# Designing a minibinder against a Polyangium DUF4362 protein

The target is a DUF4362 domain-containing protein from Polyangium, and the sequence used may be one domain of it. The binding site spans several strands and neighboring loops.

Target sequence: MPSEENGASSCGRETNVHGTGYDAAARACLWDAWLNGSTAGLMITMHTVEGDPISYMMRVRPGPIVDVTEDSRDRFGSPGVTRTTCKTLEKRAGSGDRFGFVLRGCDGRASEIVIP

Starting binder, 64 residues: QIEAALRLLSPEEKRRLRRYAERYLRRLRRRSGDDDERRPYFSFSFHYEKGGRTYVFYLRFPAQ

Backbone model:
């Protein structure tokens, strides 16, 4: 029985195909929640150059921390579902007024997750 | 709109873009001193203009 939160994250869902579908309001919603130490969620489905979807279900919460569930269909990667918890969420300037996300300190590692 | 964006590049163009990104990231890794980190993947975004629009192509590469 899906809830409203499971079917539509509080900040919404973005389906991004090579930049088309970028949702500035949804991304700002998640960023503002991060800055305020609030709880909020956003799903972004990116598509690789080959068209393979990689879904990032992000949930920020007090700590602050961000949980990420990644569902990847990338033919050049390791398809599957991965869950991780990251210590920081950062904005990264993109083209024009757009911004992406960088998640750091995931599962205590220095590695990063980049969503352009 | 979304289906049109999925077909923006031919299969050969997609392969060339991936090969280019692989070569570029390989050169960067040798120079960056980023060898202390364990990463599940490396990512690359390529900006491309066509028909007066800017597109963002996204790729991920497995870690070494």
């Amino acid at each position: 029985m899906p809830s409203e939160e499971n079917g539509a994250s509080s900040c919404g869902r973005e389906t991004n195909v090579h930049g088309t579908g970028y949702d500035a309001a949804a991304r700002a919603c998640l960023w503002d929640a991060w800055l305020n130490g609030s709880t909020a969620g956003l799903m972004i489905t990116m598509h690789t150059v080959e068209g393979d979807p990689i879904s990032y279900m992000m949930r920020v919460r007090p700590g602050p921390i961000v949980d990420v569930t990644e569902d990847s269909r990338d033919r050049f990667g390791s398809p599957g579902v991965t869950r991780t918890t990251c210590k920081t969420l950062e904005k990264r300037a993109g083209s024009g007024d757009r911004f992406g996300f960088v998640l750091r300190g995931c599962d205590g590692r220095a590695s990063e997750i980049v969503i352009p | 709109q979304i289906e049109a964006a999925l077909r923006l590049l031919s299969p050969e163009e997609k392969r060339r873009l991936r090969r280019y990104a692989e070569r570029y990231l390989r050169r960067l890794r040798r120079r960056s001193g980023d060898d202390d980190e364990r990463r599940p993947y490396f990512s690359f975004s390529f900006h491309y203009e066509k028909g007066g629009r800017t597109y963002v192509f996204y790729l991920r590469f497995p870690a070494q």

All structures and binding outcomes here come from computation, not measurement. Each design is compared with the reference, the best design so far, which begins as the starting binder.

## 1. L6Q, L17M, R18L and S45Y

The predicted effect of these edits is much weaker binding. In the reference, the binder's helical residues Leu6 and Leu17 rest on the target's Val17 and Val49, Arg18 forms a salt bridge with target Glu50, and Ser45 meets target Pro116. The edits remove that positive charge and put a bulky ring at 45, but no reliable pose emerges to show which matters.

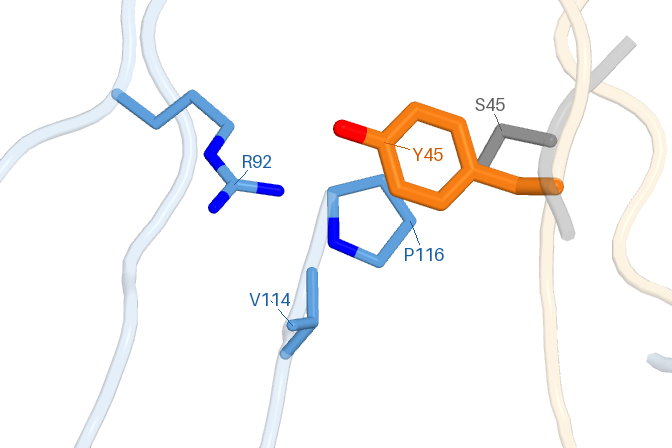
S45Y near target Arg92, Val114 and Pro116, with the old side chain gray, the new one orange and target residues blue. Only one of the repeated predictions is pictured each time, with dashes for its possible hydrogen bonds; the text follows the consensus of the predictions, so the two can differ.

## 2. P40R

P40R raises predicted affinity. The binder's loop proline only grazes target Ser111. Arginine forms a salt bridge with target Glu70, hydrogen-bonds to Thr82 and lies against Arg109, while binder Asp36 gains hydrogen bonds to Ser111. A long, positive side chain seems to anchor this loop by reaching an acid that proline cannot. P40R joins the reference.

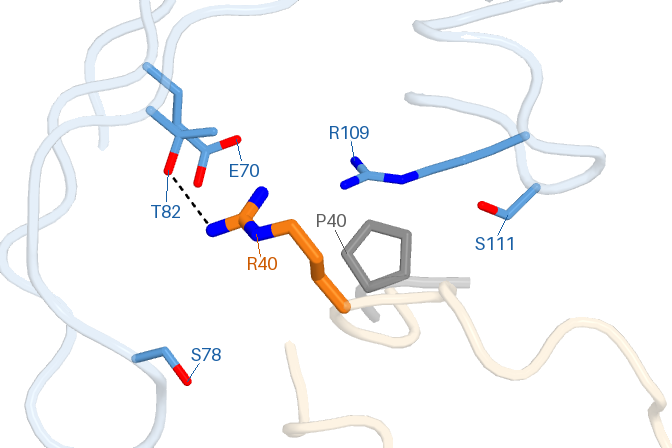
P40R with target Glu70, Thr82, Arg109 and Ser111.

## 3. T54S

In this model, T54S leaves the binder about as good at binding as before. Both threonine and serine at this second-strand position merely brush the target around Ser95, so the lost methyl group probably contributes little. The reference keeps threonine.

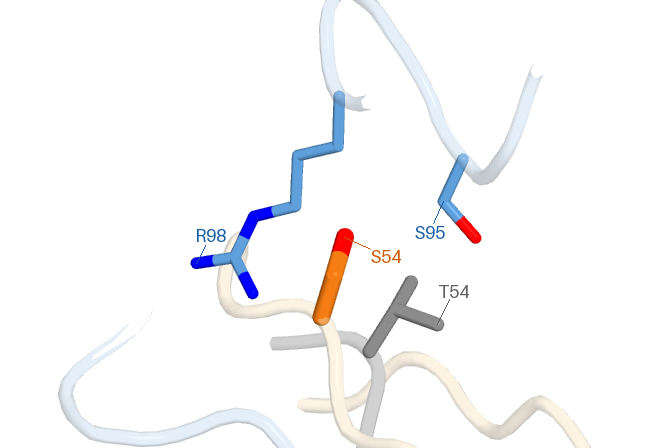
T54S with target Ser95 and Arg98.

## 4. F57W

With F57W, the binder is predicted to bind less tightly. Either ring at this strand position sits against target His18 and Val49, but the binder's loop loses hydrogen bonds to target Gly108 and Ser111. The larger ring may shift the binder without finding new partners.

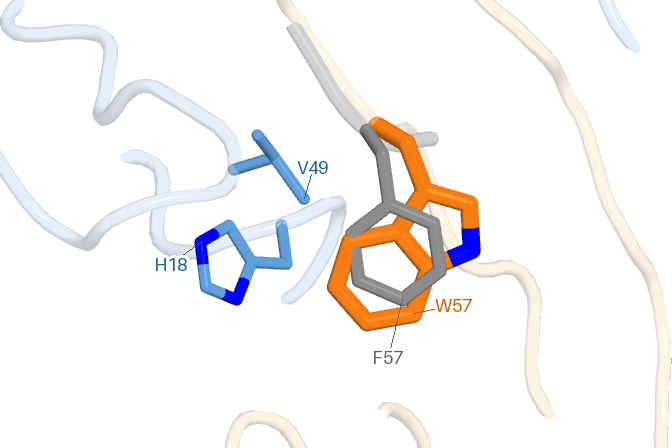
F57W with target His18 and Val49.

## 5. P62I

The expected effect of P62I is far weaker binding. The proline ending the binder's second strand lightly touches target Phe76, Gly77 and Ser78. Isoleucine settles against Gly77, while binder Asp36 loses its hydrogen bonds to target Ser111. Proline's rigidity may matter, though the local contacts do not explain so large a drop.

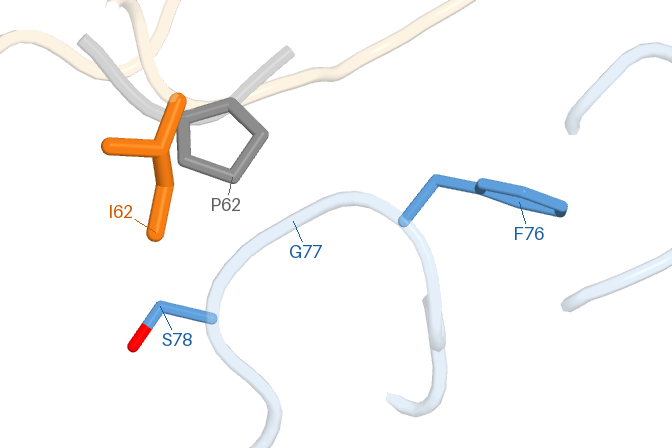
P62I with target Phe76, Gly77 and Ser78.

## 6. L59F

L59F sharply lowers predicted affinity. Leucine and phenylalanine both contact target Val49 from the binder's second strand, but the binder's loop loses contacts with target Gly108, Arg109 and Ser111. A rigid ring may fit beside Val49 only at a cost elsewhere.

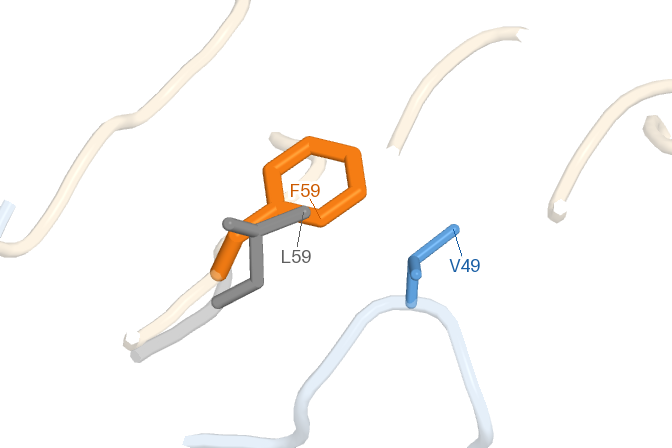
L59F with target Val49.

## 7. A5D, K14R, R39E and Y58A

In this model, these edits leave the binder much worse at binding, with no dependable pose. Y58A removes a ring that lies on target Met46 and Pro116 and hydrogen-bonds to target Tyr56. A5D places a charge near target Val17, R39E reverses one beside Ser111, and K14R alters a contact with Val49. Their effects cannot be separated.

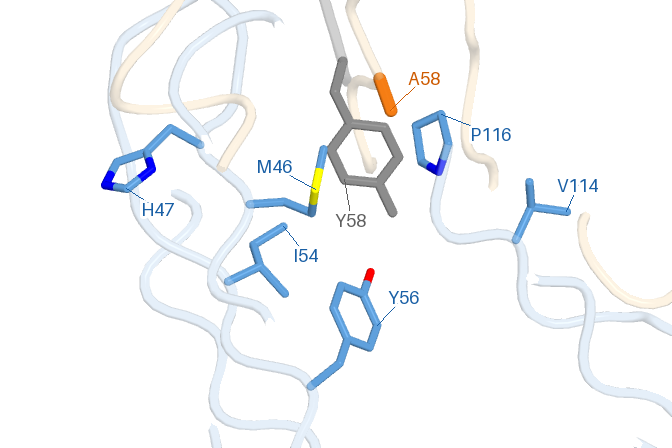
Y58A, with the variant laid onto the earlier pose, near target Met46, Tyr56 and Pro116.

## 8. R18K, R38K, Y41F and F57W

With these edits, the binder is expected to bind far less tightly, and its placement is uncertain. The lysines keep the charge but lack the broad hydrogen-bonding group of arginine, at positions that engage target Glu50 and the Gly108 backbone. Binder Tyr41 has little contact to lose. F57W is already unfavorable alone and may contribute.

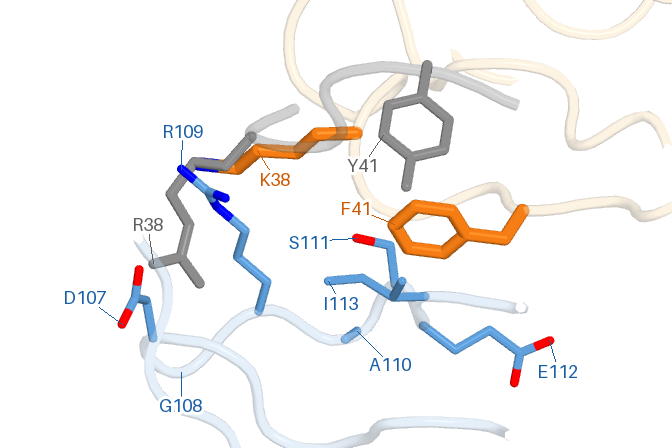
R38K and Y41F, with the variant laid onto the earlier pose, near target Gly108, Arg109 and Ile113.

## 9. R38H, T54A, Y58F and R60W

The computed effect of this set is much weaker binding. In the reference, binder Tyr58 and Arg60 both hydrogen-bond to target Tyr56, and Arg60 pairs with target Glu70. The edits remove the hydroxyl and charge involved, shorten the residue reaching target Gly108 and trim the peripheral Thr54. Lost polar pairing is a plausible cause, but no trustworthy pose confirms it.

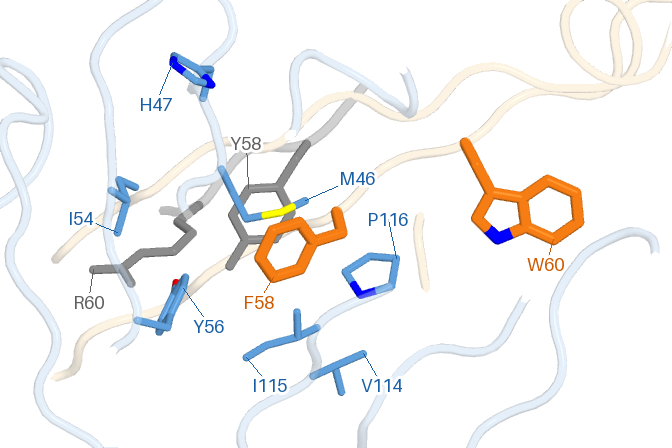
Y58F and R60W with target Met46, Ile54, Tyr56 and Pro116.

## 10. V56F

V56F greatly lowers predicted affinity. The binder's strand keeps its backbone hydrogen bond to target His18, and the ring adds Gly19 and Met46 to valine's contact with Pro116. Binder Arg40, however, leaves target Arg109. Extra contact need not mean a better fit, and the ring may be too bulky here.

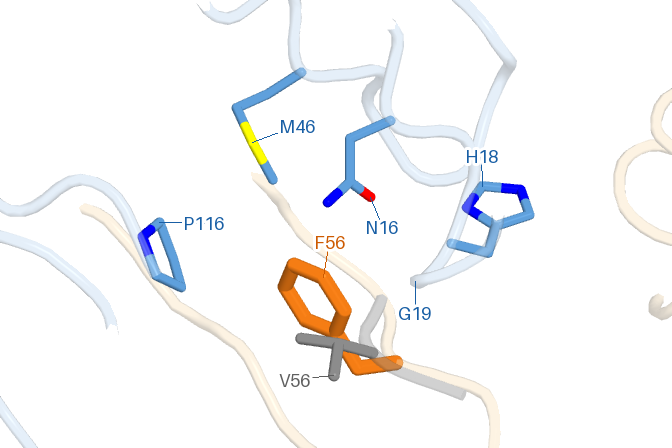
V56F with target His18, Gly19, Met46 and Pro116.

## 11. Y58R

In this model, Y58R leaves the binder far worse at binding, without a credible pose. Binder Tyr58 covers target Met46 and Pro116 and hydrogen-bonds to Tyr56, while its backbone pairs with Val49. Arginine can donate hydrogen bonds too, but a flexible, charged side chain probably cannot replace the ring on this nonpolar patch.

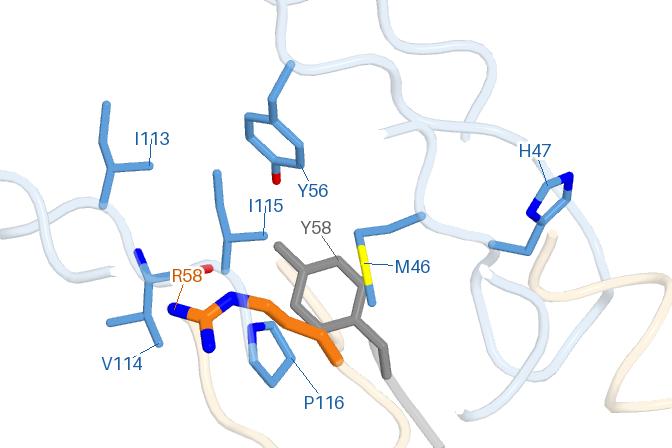
Y58R, with the variant laid onto the earlier pose, near target Met46, Tyr56 and Pro116.

## 12. I2P

With I2P, the binder is predicted to bind more tightly. Proline keeps isoleucine's contact with target Val17 and adds Thr20, and binder Arg38 gains a backbone hydrogen bond to target Arg109. Proline is well tolerated at the start of a helix, and its compact ring may nest better against this target loop. The reference now carries P40R and I2P.

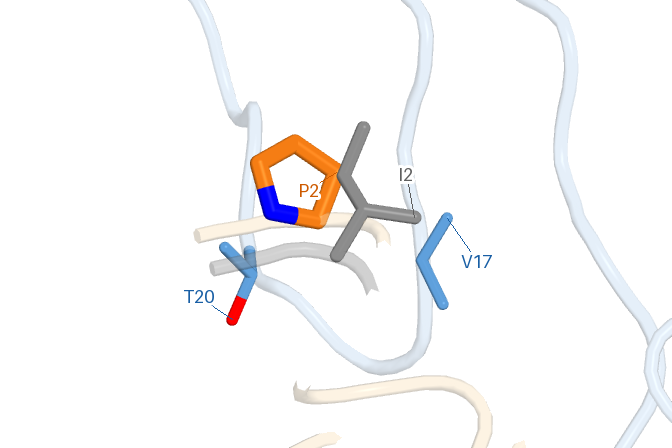
I2P with target Val17 and Thr20.

## 13. S43F

The predicted effect of S43F is far weaker binding. The serine in the binder's first strand hardly reaches target Val114, whereas phenylalanine contacts Met46, Val114 and Pro116. The binder's loop rearranges, gaining hydrogen bonds to target Thr84 and Glu112 but losing Asp36's hold on Ala110 and Ser111. The ring may crowd a patch that binder Tyr58 already occupies.

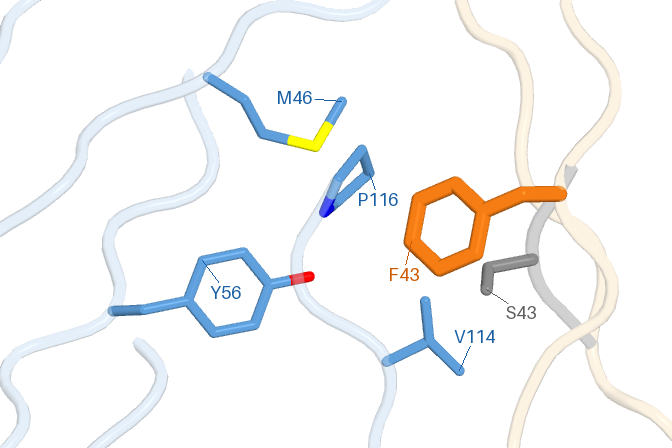
S43F with target Met46, Tyr56, Val114 and Pro116.

## 14. P2E, R38F, R40Q and S45R

Together these edits steeply lower predicted affinity and leave the pose unresolved. Glutamine cannot keep the salt bridge from binder Arg40 to target Glu70, and phenylalanine lacks Arg38's side-chain donors for the target's Asp107 backbone. The other edits bring charges beside nonpolar target Val17 and Pro116. Any of these could contribute.

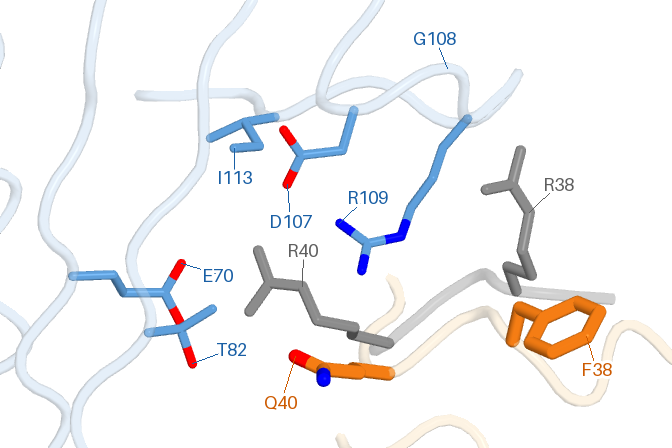
R38F and R40Q, with the variant laid onto the earlier pose, near target Glu70, Thr82, Asp107 and Arg109.

## 15. R39H, R40L, L59G and P62V

In this model, these edits leave the binder much worse at binding, and no convincing pose is found. R40L removes a partner for target Glu70, and L59G strips a side chain from target Val49 while probably loosening the strand. The remaining edits alter residues touching target Ser111 and Gly77. No single cause is isolated.

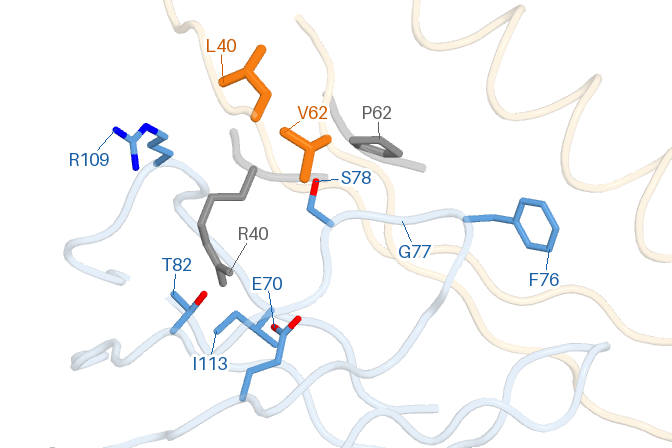
R40L and P62V with target Glu70, Gly77, Thr82 and Arg109.

## 16. K14F

With K14F, the binder is expected to bind much less tightly. The lysine in the binder's second helix lies against target Val49, but phenylalanine only skims it. Binder Pro2, Ala5 and Leu6 all leave target Val17, with Ala5 moving to Val49. The ring seems to displace the first helix in a way that the flexible lysine does not.

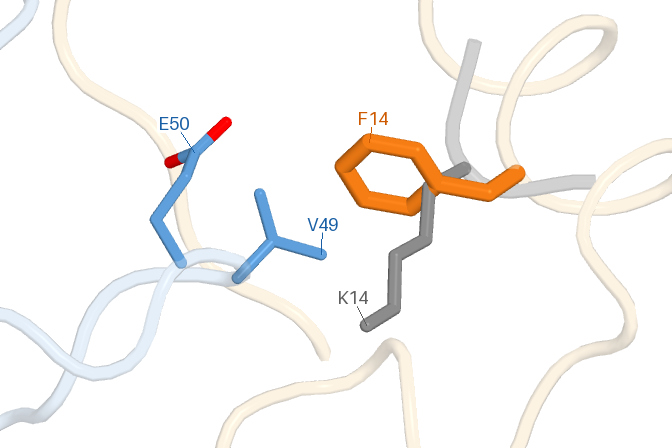
K14F, with the old binder laid onto the new pose, near target Val49 and Glu50.

## 17. Q1D, P2D, R38L and R40W

The predicted effect of these edits is weaker binding. Binder Asp1 stays peripheral, and Asp2 keeps target Val17 but loses Thr20. Leu38 gives up the hydrogen bonds to target Asp107 and Arg109, while Trp40 trades the Glu70 salt bridge for contact with Ile113. Nonpolar side chains seem poor substitutes in this loop, although the edits at the chain's start may share the cost.

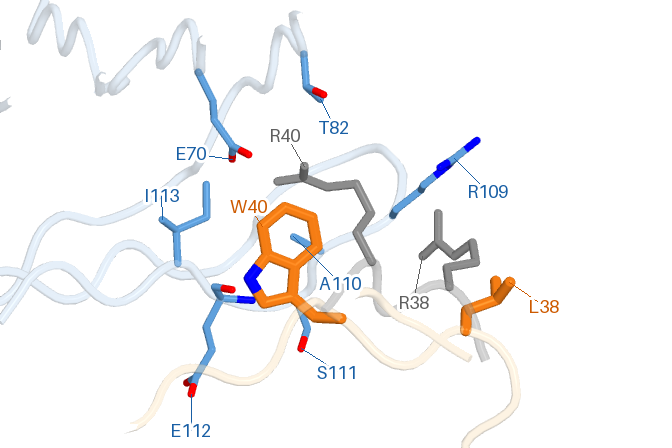
R40W and R38L with target Glu70, Thr82, Arg109 and Ile113.

## 18. L17F, F42Y, V56L and F57I

This combination raises predicted affinity. Binder Phe17 rests on target Val49, which leucine only grazes in the reference. Leu56 keeps the backbone bond to target His18 and reaches Pro116, Ile57 retains His18 and Val49, and Tyr42 makes no lasting target contact. The first helix also gains target Thr15, Gly21 and Gly51. A larger residue at 17 and a smaller one at 57 may fit better together, but no edit can be credited alone. All are carried forward.

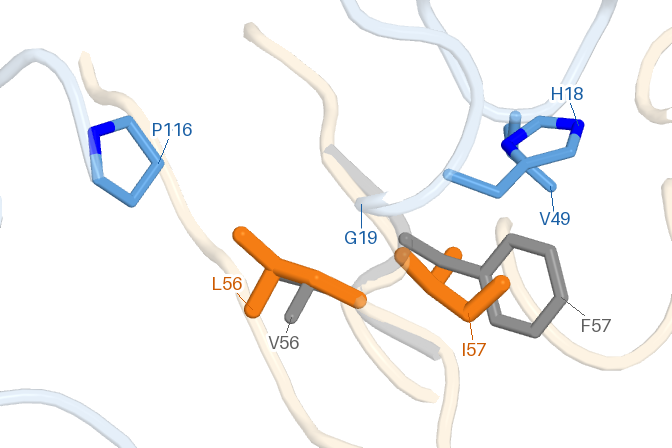
V56L and F57I with target His18, Gly19, Val49 and Pro116.

## What the predictions favor

The best design overall is design 18, carrying I2P, L17F, P40R, F42Y, V56L and F57I. It is predicted to bind far better than the starting binder, with a confidently modelled interface.

Final binder: QPEAALRLLSPEEKRRFRRYAERYLRRLRRRSGDDDERRRYYSFSFHYEKGGRTYLIYLRFPAQ

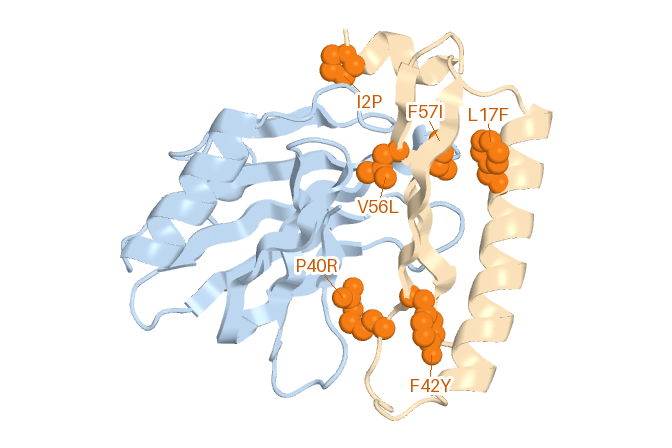
The final complex, with the target pale blue, the binder pale orange and side chains that differ from the start as orange spheres.

The predictions favor a second strand whose backbone pairs with target His18 and Val49 at binder positions 56 and 58. Tyrosine suits 58, covering target Met46 and Pro116 and hydrogen-bonding to Tyr56. Medium aliphatic side chains fit at 56, 57 and 59. From the helices, binder Pro2, Ala5 and Leu6 cover target Val17, while Lys14 and Phe17 flank Val49.

The polar parts of the site appear to want arginine: binder Arg18 for target Glu50, and Arg40 and Arg60 for Glu70. Binder Asp36 and Arg38 supply hydrogen bonds along the target loop from Asp107 to Ser111. Among these residues, only Arg40 is supported by a single edit.

The predictions argue against phenylalanine at binder positions 14, 43, 56 and 59, tryptophan at 57, arginine at 58 and isoleucine in place of Pro62. Added bulk that gains or keeps local contact often loosens the modelled binder elsewhere, so each edit is best judged across the whole interface.